A surface made of methionines, a leucine and a valine, threaded with glutamates, lysines and an arginine, poses an awkward chemical problem. Its greasy parts are best kept out of water, while its charges are costly to bury without a partner. Such is the mostly helical site that a nanobody faces here, on a DUF507 domain-containing protein from an Acidobacteriota bacterium.

Target sequence: MRLTSDEIEFLSRKIVKTLVAEGKLEVDSQPRVMGDIMKVITDEMSVEDRLNEEVRAVLMQHAAEMERSNMSYTDMFKMLKKKMAKEKGIIL

Starting nanobody: EVQLQASGGGLVQAGGSLRLSCAASGRLFYLRDMAWFRQAPGKEREFVTAIDAIDDSTSYTDSVKGRFTISRDNAKNTVYLEMNSLKPEDTAVYYCATTFLAKGIDSSLESNYAYWGQGTQVTVSS

Structure prediction before any mutation:
Amino acid sequence: MRLTSDEIEFLSRKIVKTLVAEGKLEVDSQPRVMGDIMKVITDEMSVEDRLNEEVRAVLMQHAAEMERSNMSYTDMFKMLKKKMAKEKGIIL
Amino acid sequence: EVQLQASGGGLVQAGGSLRLSCAASGRLFYLRDMAWFRQAPGKEREFVTAIDAIDDSTSYTDSVKGRFTISRDNAKNTVYLEMNSLKPEDTAVYYCATTFLAKGIDSSLESNYAYWGQGTQVTVSS
């Protein structure tokens, strides 16, 4: 899943405002916590982008064997990504 | 390119047991389907067993069900074949084979495997 920077900012702002309204976050902490949330979301998106690149590299290295399976590139990509993410501890 | 080294064969009396190993070189062993085939003298090479990389599901030819067990150790890049209750008809050269993981292929077909080991001899005496 990929979010734009505007979507990340919007979601982070809603989370922080909800926490303040519920008394779970002090108003003075709002800018810092919003920045922390935005960084966490951005970092998670970067992990998936790097995983996608690694999956593509693996598929390229094994192109001849892919022809033997008669699977589509898209199906193989999804299957590899799921298996490689599990092996690396990446949550999708 | 993957290199496979099968080992663990030998001479054993009927009713005995052996454990074969197949060590794989290279990266990404956890993404490989692994299989064992065997070829008895004067016969065509036949499927014995396979283990799927995605979920470790296994398949066995009927003549070995209940007697043979395939397993894998991804940390050691190795697949194993535990052979129990061995019979003289199990005498053969045992080959390990591998291909990159795939969905919906017939694991029993030799043509679906890209890389093959040199084999290890199993001889079961009466």

All structures and binding effects below come from computed models of the complex, with nothing measured. Numbering is sequential along each chain, with no antibody scheme applied. Each mutant is made from, and compared with, the template: the best design so far.

## Mutant 1: Thr99

Introduced into the binder, isoleucine in place of Thr99 gives a predicted affinity that is essentially conserved. In CDR3, threonine only grazes the target's Glu65, whereas isoleucine packs against its Arg68. The binder's Ile54 also picks up Lys83, but Phe100 loses the target's Leu80 and Ser111 loses its backbone hydrogen bond to Arg68. Gains and losses may cancel, and the template stays.

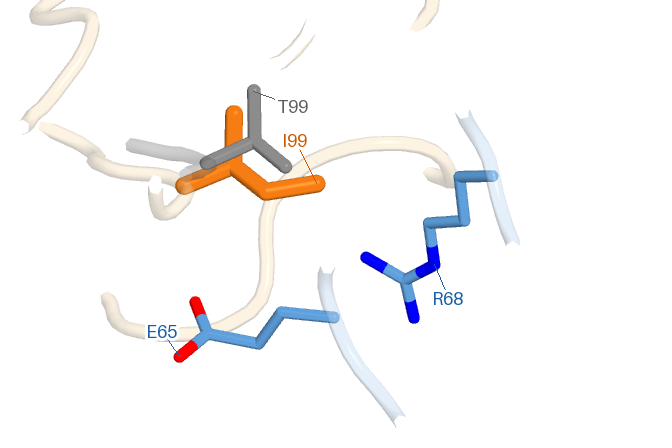
Isoleucine in place of Thr99 near target Glu65 and Arg68, with the old side chain gray, the new one orange and target residues blue. Here and below, any dashes link polar atoms that lie close in one sampled model; only those that persist from model to model count as bonds in the text.

## Mutant 2: Leu28

Taken on its own, tyrosine in place of Leu28 appears to favor binding in the model. This CDR1 leucine packs only on the target's Val58. Tyrosine keeps that contact and reaches Glu54, packing against it and forming a hydrogen bond. A ring tipped with a hydroxyl plausibly suits a spot where a nonpolar residue adjoins an acid.

The binder's Arg27 now forms a salt bridge with Glu54 too, though it comes close to the like-charged Lys88, and Ser111 gives up its bond to Arg68. This mutant becomes the template.

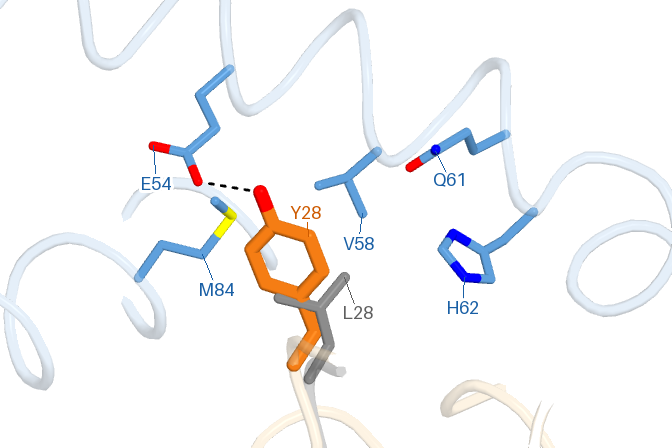
Tyrosine in place of Leu28, with target Glu54, Val58, Gln61, His62 and Met84.

## Mutant 3: Ile54

If we introduce proline in place of Ile54, what we see is looser predicted binding. The CDR2 isoleucine rests on the target's Met79, while the mutant cannot be placed reliably. Proline is shorter and restricts the backbone, so it may cost both that packing and the shape of the loop. Ile54 stays.

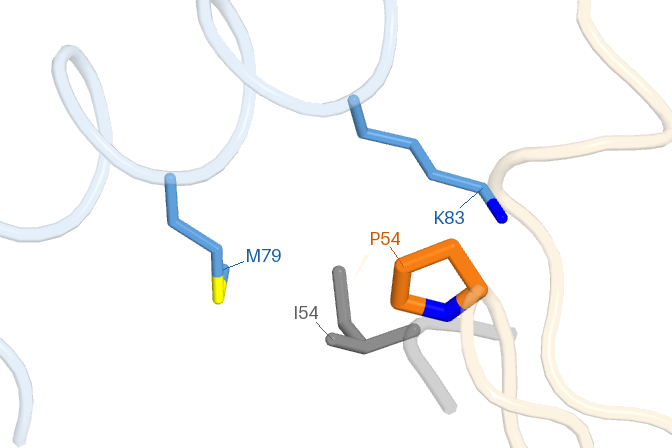
Proline in place of Ile54, laid onto the template's pose, with target Met79 and Lys83.

## Mutant 4: Ile105

Per the model, aspartate in place of Ile105 probably lowers affinity for the target. Isoleucine, in CDR3, packs against the target's Arg68. An acid might seem a natural partner for arginine, but aspartate forms no salt bridge and only brushes Arg68, Ser69 and Asn70. Elsewhere, the binder's Asn112 loses a backbone hydrogen bond to Arg68, and Arg27 is no longer close to Lys88. Trading packing for an unpaired charge is the likely cost, and Ile105 is kept.

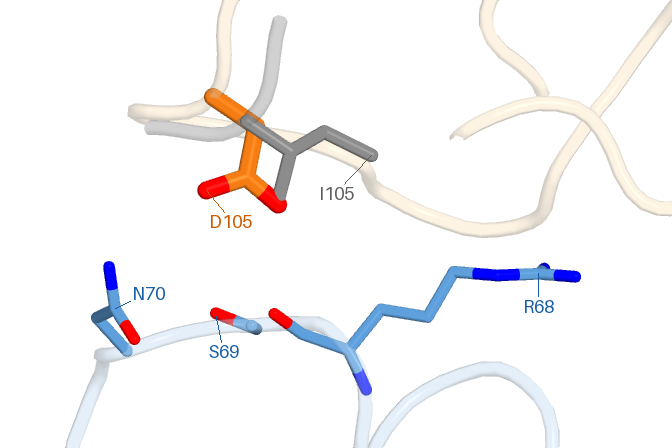
Aspartate in place of Ile105, with target Arg68, Ser69 and Asn70.

## Mutant 5: Tyr30

With valine in place of Tyr30, predicted binding would probably be severely compromised. This CDR1 tyrosine lies across the target's Lys83, Met84 and Glu87, and the valine mutant has no dependable pose. A broad ring can cover both a methionine and the carbon stems of charged residues, a span that valine presumably cannot match. The template is unchanged.

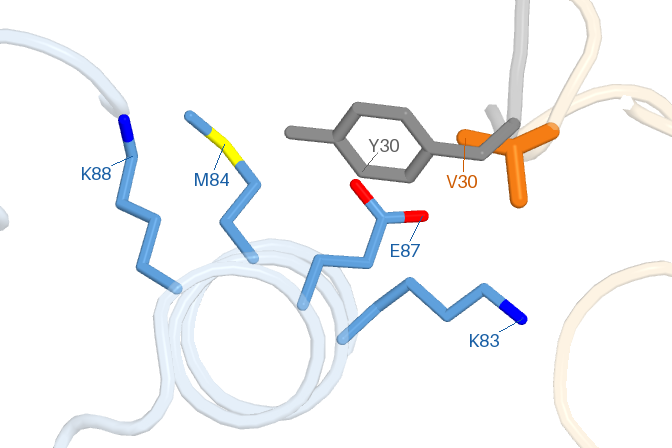
Valine in place of Tyr30, with target Lys83, Met84, Glu87 and Lys88.

## Mutant 6: Ala53

Aspartate in place of Ala53 gives a computed affinity that is greatly reduced. The CDR2 alanine makes a backbone hydrogen bond to the target's Lys83, and with aspartate the arrangement of the complex becomes uncertain. Despite the opposite charge nearby, a carboxylate may be hard to accommodate at such close quarters. Ala53 remains.

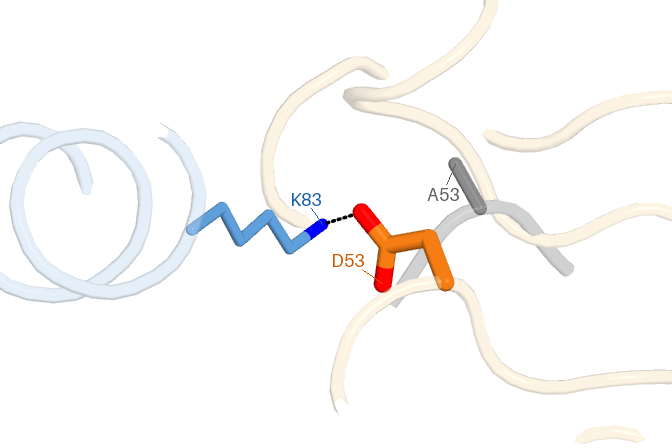
Aspartate in place of Ala53, with target Lys83.

## Mutant 7: Phe100

By itself, isoleucine in place of Phe100 appears to strongly disfavor modelled binding. This CDR3 phenylalanine packs among the target's Val58, His62, Glu65 and Met66, and makes a backbone hydrogen bond to Glu65. The mutant yields no trustworthy pose. Since isoleucine is also hydrophobic, the size and flatness of the ring probably matter. We keep Phe100.

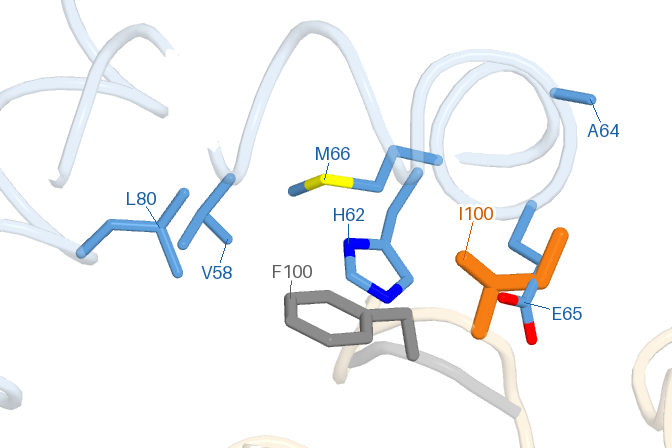
Isoleucine in place of Phe100, laid onto the template's pose, with target Val58, His62, Ala64, Glu65, Met66 and Leu80.

## Mutant 8: Tyr28, Thr99 and Ile105

If we introduce leucine in place of Tyr28, valine in place of Thr99 and leucine in place of Ile105, we can expect looser binding. Leu28 holds the target's Val58 but lets go of Glu54. Thr99 hydrogen-bonds to Arg68 in this template, and valine, lacking a hydroxyl, hardly reaches it. Leu105 packs on Arg68 as isoleucine does.

The binder also loses its salt bridges from Arg27 to Glu54 and from Arg32 to Glu65, which Ile54 gaining Lys83 and Arg27 leaving Lys88 apparently do not offset. Undoing the tyrosine likely contributes, but the mutations are not separated here, and none is kept.

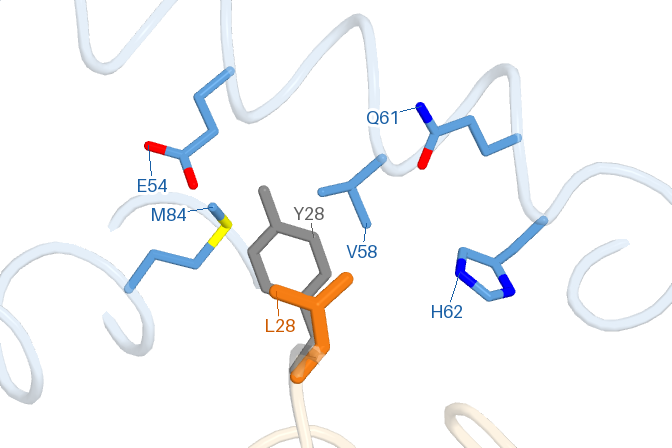
Leucine in place of Tyr28, with target Glu54, Val58, Gln61, His62 and Met84.

## Mutant 9: Leu101

According to the model, phenylalanine in place of Leu101 probably weakens binding. The CDR3 leucine packs on the target's Met79 and Leu80, whereas the ring makes only glancing contact with Met66 and Met71. The binder's Tyr28 also stops packing on Glu54. The larger side chain seems not to fit where leucine sits, so the template stands.

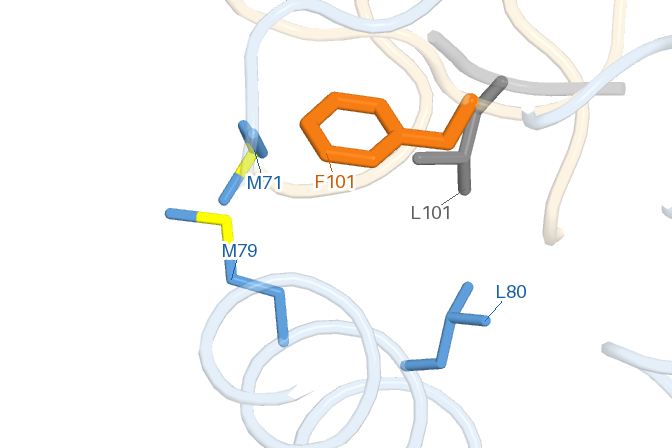
Phenylalanine in place of Leu101, with target Met71, Met79 and Leu80.

## Mutant 10: Tyr28

Were we to put isoleucine in place of Tyr28, the expected binding would be badly compromised. Tyrosine engages the target's Glu54 and Val58, and the mutant settles into no convincing pose. Isoleucine cannot supply the hydrogen bond, but neither can leucine, which holds a pose here. Branching close to the backbone may be an added handicap. Tyr28 stays.

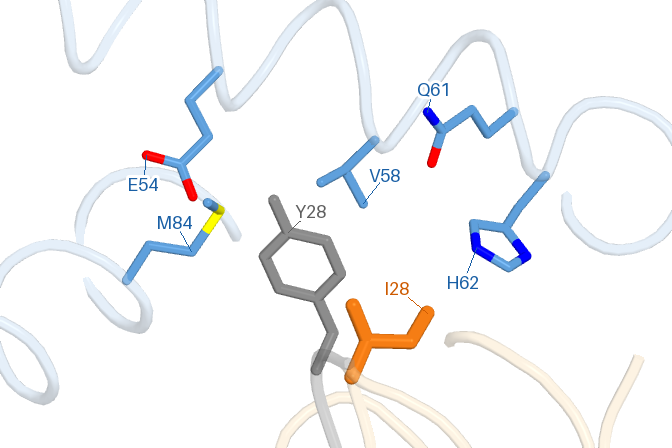
Isoleucine in place of Tyr28, with target Glu54, Val58, Gln61, His62 and Met84.

## Mutant 11: Thr99

Introduced into the current template, isoleucine in place of Thr99 gives a predicted affinity that is improved. Threonine's hydrogen bond to the target's Arg68 gives way to packing on both Glu65 and Arg68, presumably along their carbon stems. The binder's Lys103 also gains a backbone-to-backbone hydrogen bond with the target's Asn70.

The same mutation is neutral in the starting design, which differs only at position 28, so its value seems to depend on how the rest of the binder sits. This is the new template.

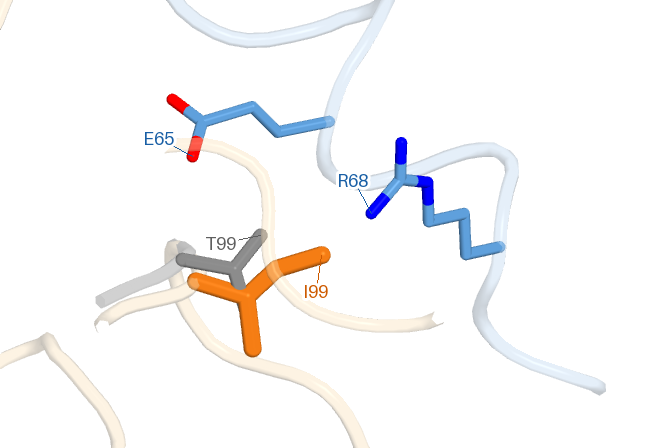
Isoleucine in place of Thr99, with target Glu65 and Arg68.

## Mutant 12: Phe100

Taken alone, arginine in place of Phe100 appears highly unfavorable to predicted binding. The ring sits among the target's Val58, His62, Glu65 and Met66, and no reliable complex emerges without it. Arginine could in principle pair with Glu65, but it brings charge into a partly nonpolar pocket. Like isoleucine, it probably cannot reproduce the aromatic fit, and Phe100 is retained.

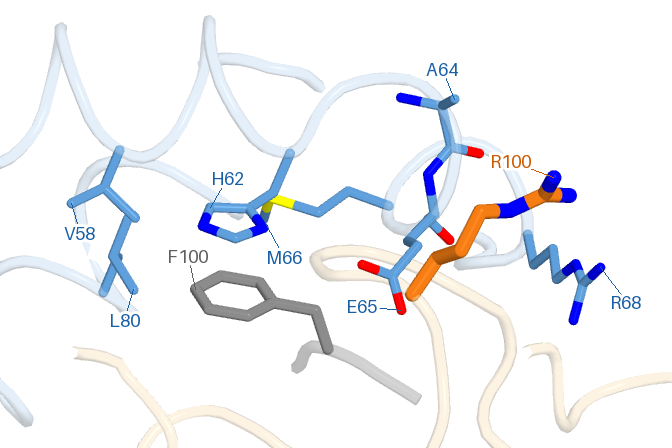
Arginine in place of Phe100, laid onto the template's pose, with target Val58, His62, Ala64, Glu65, Met66, Arg68 and Leu80.

## Mutant 13: Lys103

If we introduce leucine in place of Lys103, the model shows looser binding. This CDR3 lysine packs on the target's Met71 and makes backbone hydrogen bonds with Ser69 and Asn70. Leucine packs more widely, on Ser69, Met71, Met76 and Met79, but both bonds disappear and the binder's Leu101 loses Met79. The extra hydrophobic contact may come at the price of shifting the loop. We leave the template as it is.

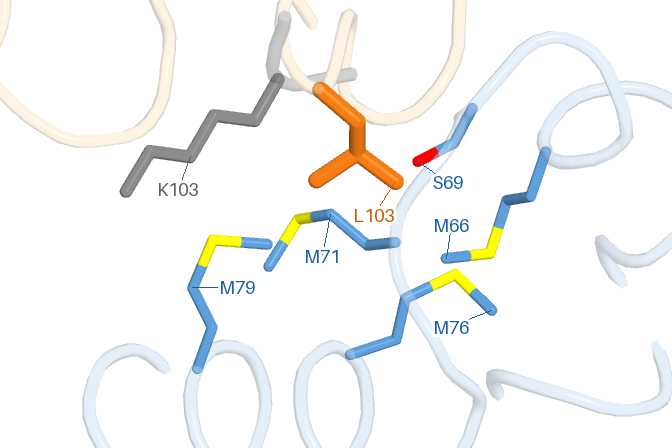
Leucine in place of Lys103, with target Met66, Ser69, Met71, Met76 and Met79.

## Mutant 14: Tyr28

Per the model, serine in place of Tyr28 probably lowers affinity sharply, and the pose becomes unreliable. Serine keeps a hydroxyl but is likely too short to deliver it to the target's Glu54 or to cover Val58. Together with leucine and isoleucine, it suggests that this position benefits from reach, packing surface and a polar tip combined. Tyr28 is kept.

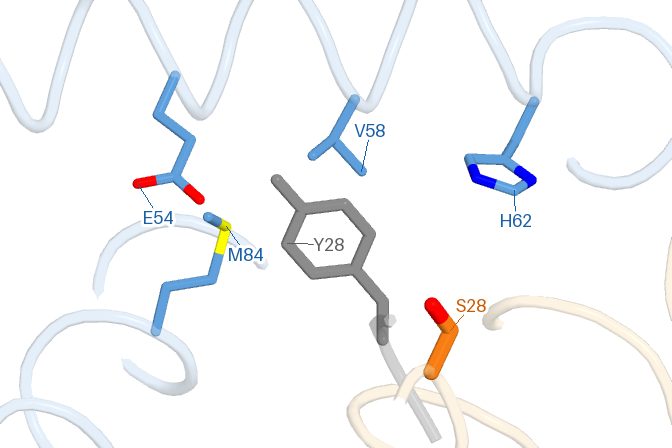
Serine in place of Tyr28, laid onto the template's pose, with target Glu54, Val58, His62 and Met84.

## Mutant 15: Arg27, Ala53 and Ser111

With glycine in place of Arg27, serine in place of Ala53 and phenylalanine in place of Ser111, predicted binding would probably be compromised. Glycine makes no lasting contact, giving up CDR1's salt bridge to the target's Glu54 along with the unfavorable approach to Lys88. Ser53 preserves the backbone hydrogen bond to Lys83. In CDR3, Phe111 makes a backbone hydrogen bond to Arg68, which serine only skims. The lost salt bridge is a plausible cause, though it is not tested alone, and all three mutations are dropped.

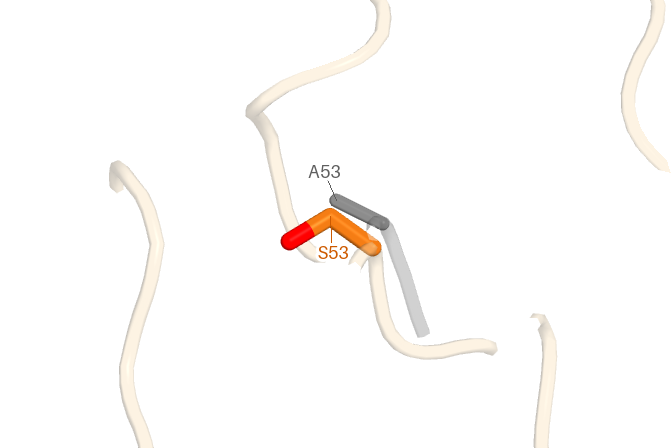
Serine in place of Ala53, with no target residue near enough to be drawn.

## Mutant 16: Leu101

Placed in the binder, isoleucine in place of Leu101 gives a computed affinity that is improved. Leucine packs on the target's Met66, Met79 and Leu80, while isoleucine keeps only Met79, so the contacts do not explain the gain. Given the phenylalanine result, a compact aliphatic side chain may suit this spot, and isoleucine's branching might steady the loop. This mutant becomes the template.

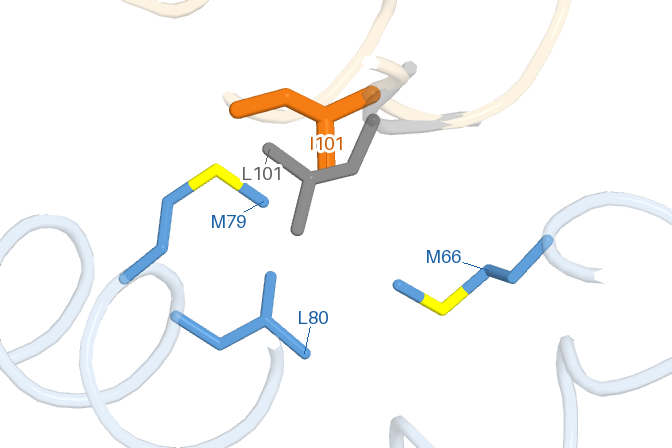
Isoleucine in place of Leu101, with target Met66, Met79 and Leu80.

## Mutant 17: Asp52, Lys103 and Glu110

Taken together, leucine in place of Asp52, proline in place of Lys103 and proline in place of Glu110 appear to favor binding in the model. Pro103 retains lysine's backbone hydrogen bond to the target's Ser69 and its packing on Met71, and adds Met79. Unlike leucine at this position, it extends the packing while keeping that bond.

Positions 52 in CDR2 and 110 in CDR3 have no stable target contact before or after, though they could act through loop shape or charge. No single mutation can take the credit, and all three enter the template.

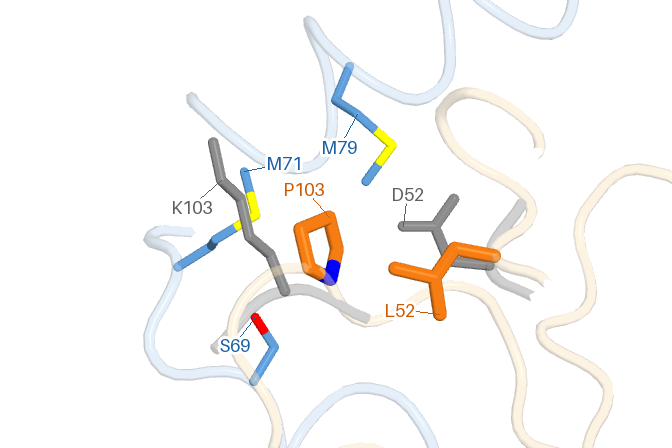
Proline in place of Lys103 and leucine in place of Asp52, with target Ser69, Met71 and Met79.

## Mutant 18: Arg32

If we introduce histidine in place of Arg32, what we should expect is looser binding. The CDR1 arginine forms a salt bridge with the target's Glu65, while the shorter, mostly uncharged histidine only grazes His62. The binder's Phe100 also loses its backbone hydrogen bond to Glu65, Ala114 its packing on Glu65, and Ile99 its packing on Arg68. The salt bridge may therefore help hold CDR3 in position. Arg32 stays.

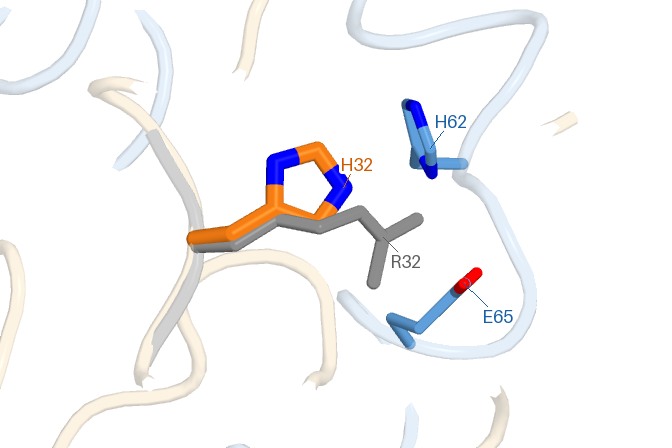
Histidine in place of Arg32, with target His62 and Glu65.

## The resulting design

The best design overall is mutant 17, which differs from the start by Tyr28, Leu52, Ile99, Ile101, Pro103 and Pro110. It is predicted to bind far better than the starting nanobody, although confidence in its modelled interface is only moderate.

Final nanobody: EVQLQASGGGLVQAGGSLRLSCAASGRYFYLRDMAWFRQAPGKEREFVTAILAIDDSTSYTDSVKGRFTISRDNAKNTVYLEMNSLKPEDTAVYYCATIFIAPGIDSSLPSNYAYWGQGTQVTVSS

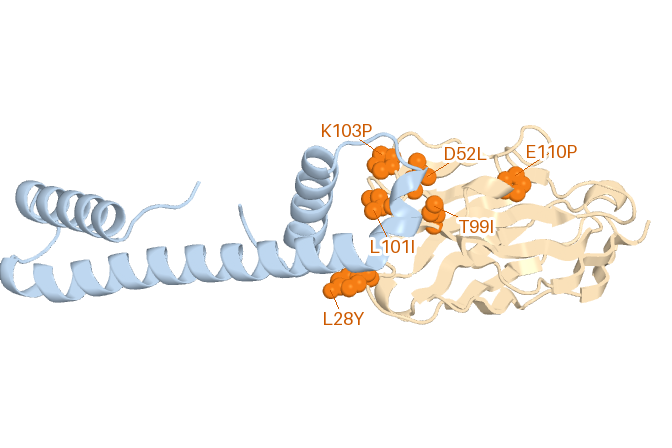
The whole final complex, with the target pale blue, the binder pale orange and side chains that differ from the start as orange spheres.

## What this target wants

The predictions favor an interface carried by aromatic side chains: the binder's Tyr28 at the target's Glu54 and Val58, Tyr30 across Lys83, Met84 and Glu87, and Phe100 among Val58, His62, Glu65, Met66 and Leu80. Every replacement tried for these rings lowers predicted binding, usually by a lot.

Around them, the models prefer isoleucines, with Ile54 and Ile101 on the target's Met79, Ile99 on Glu65 and Arg68, and Ile105 on Arg68. The binder's Leu31, never varied, covers Leu80, Lys83 and Met84. The target's acids are best met with long positive side chains, Arg32 for Glu65 and, less certainly, Arg27 for Glu54. Backbone hydrogen bonds from position 53 to Lys83 and from position 103 to Ser69 look worth preserving, with alanine at the first and proline, supported only alongside Leu52 and Pro110, at the second.

The predictions argue against aspartate at 53 or 105, arginine at 100, proline at 54, phenylalanine at 101 and leucine at 103. On this surface, a nearby opposite charge or a wider spread of contacts is no guarantee of better modelled binding, and side chains seem to do best when their shape fits and leaves neighboring bonds intact.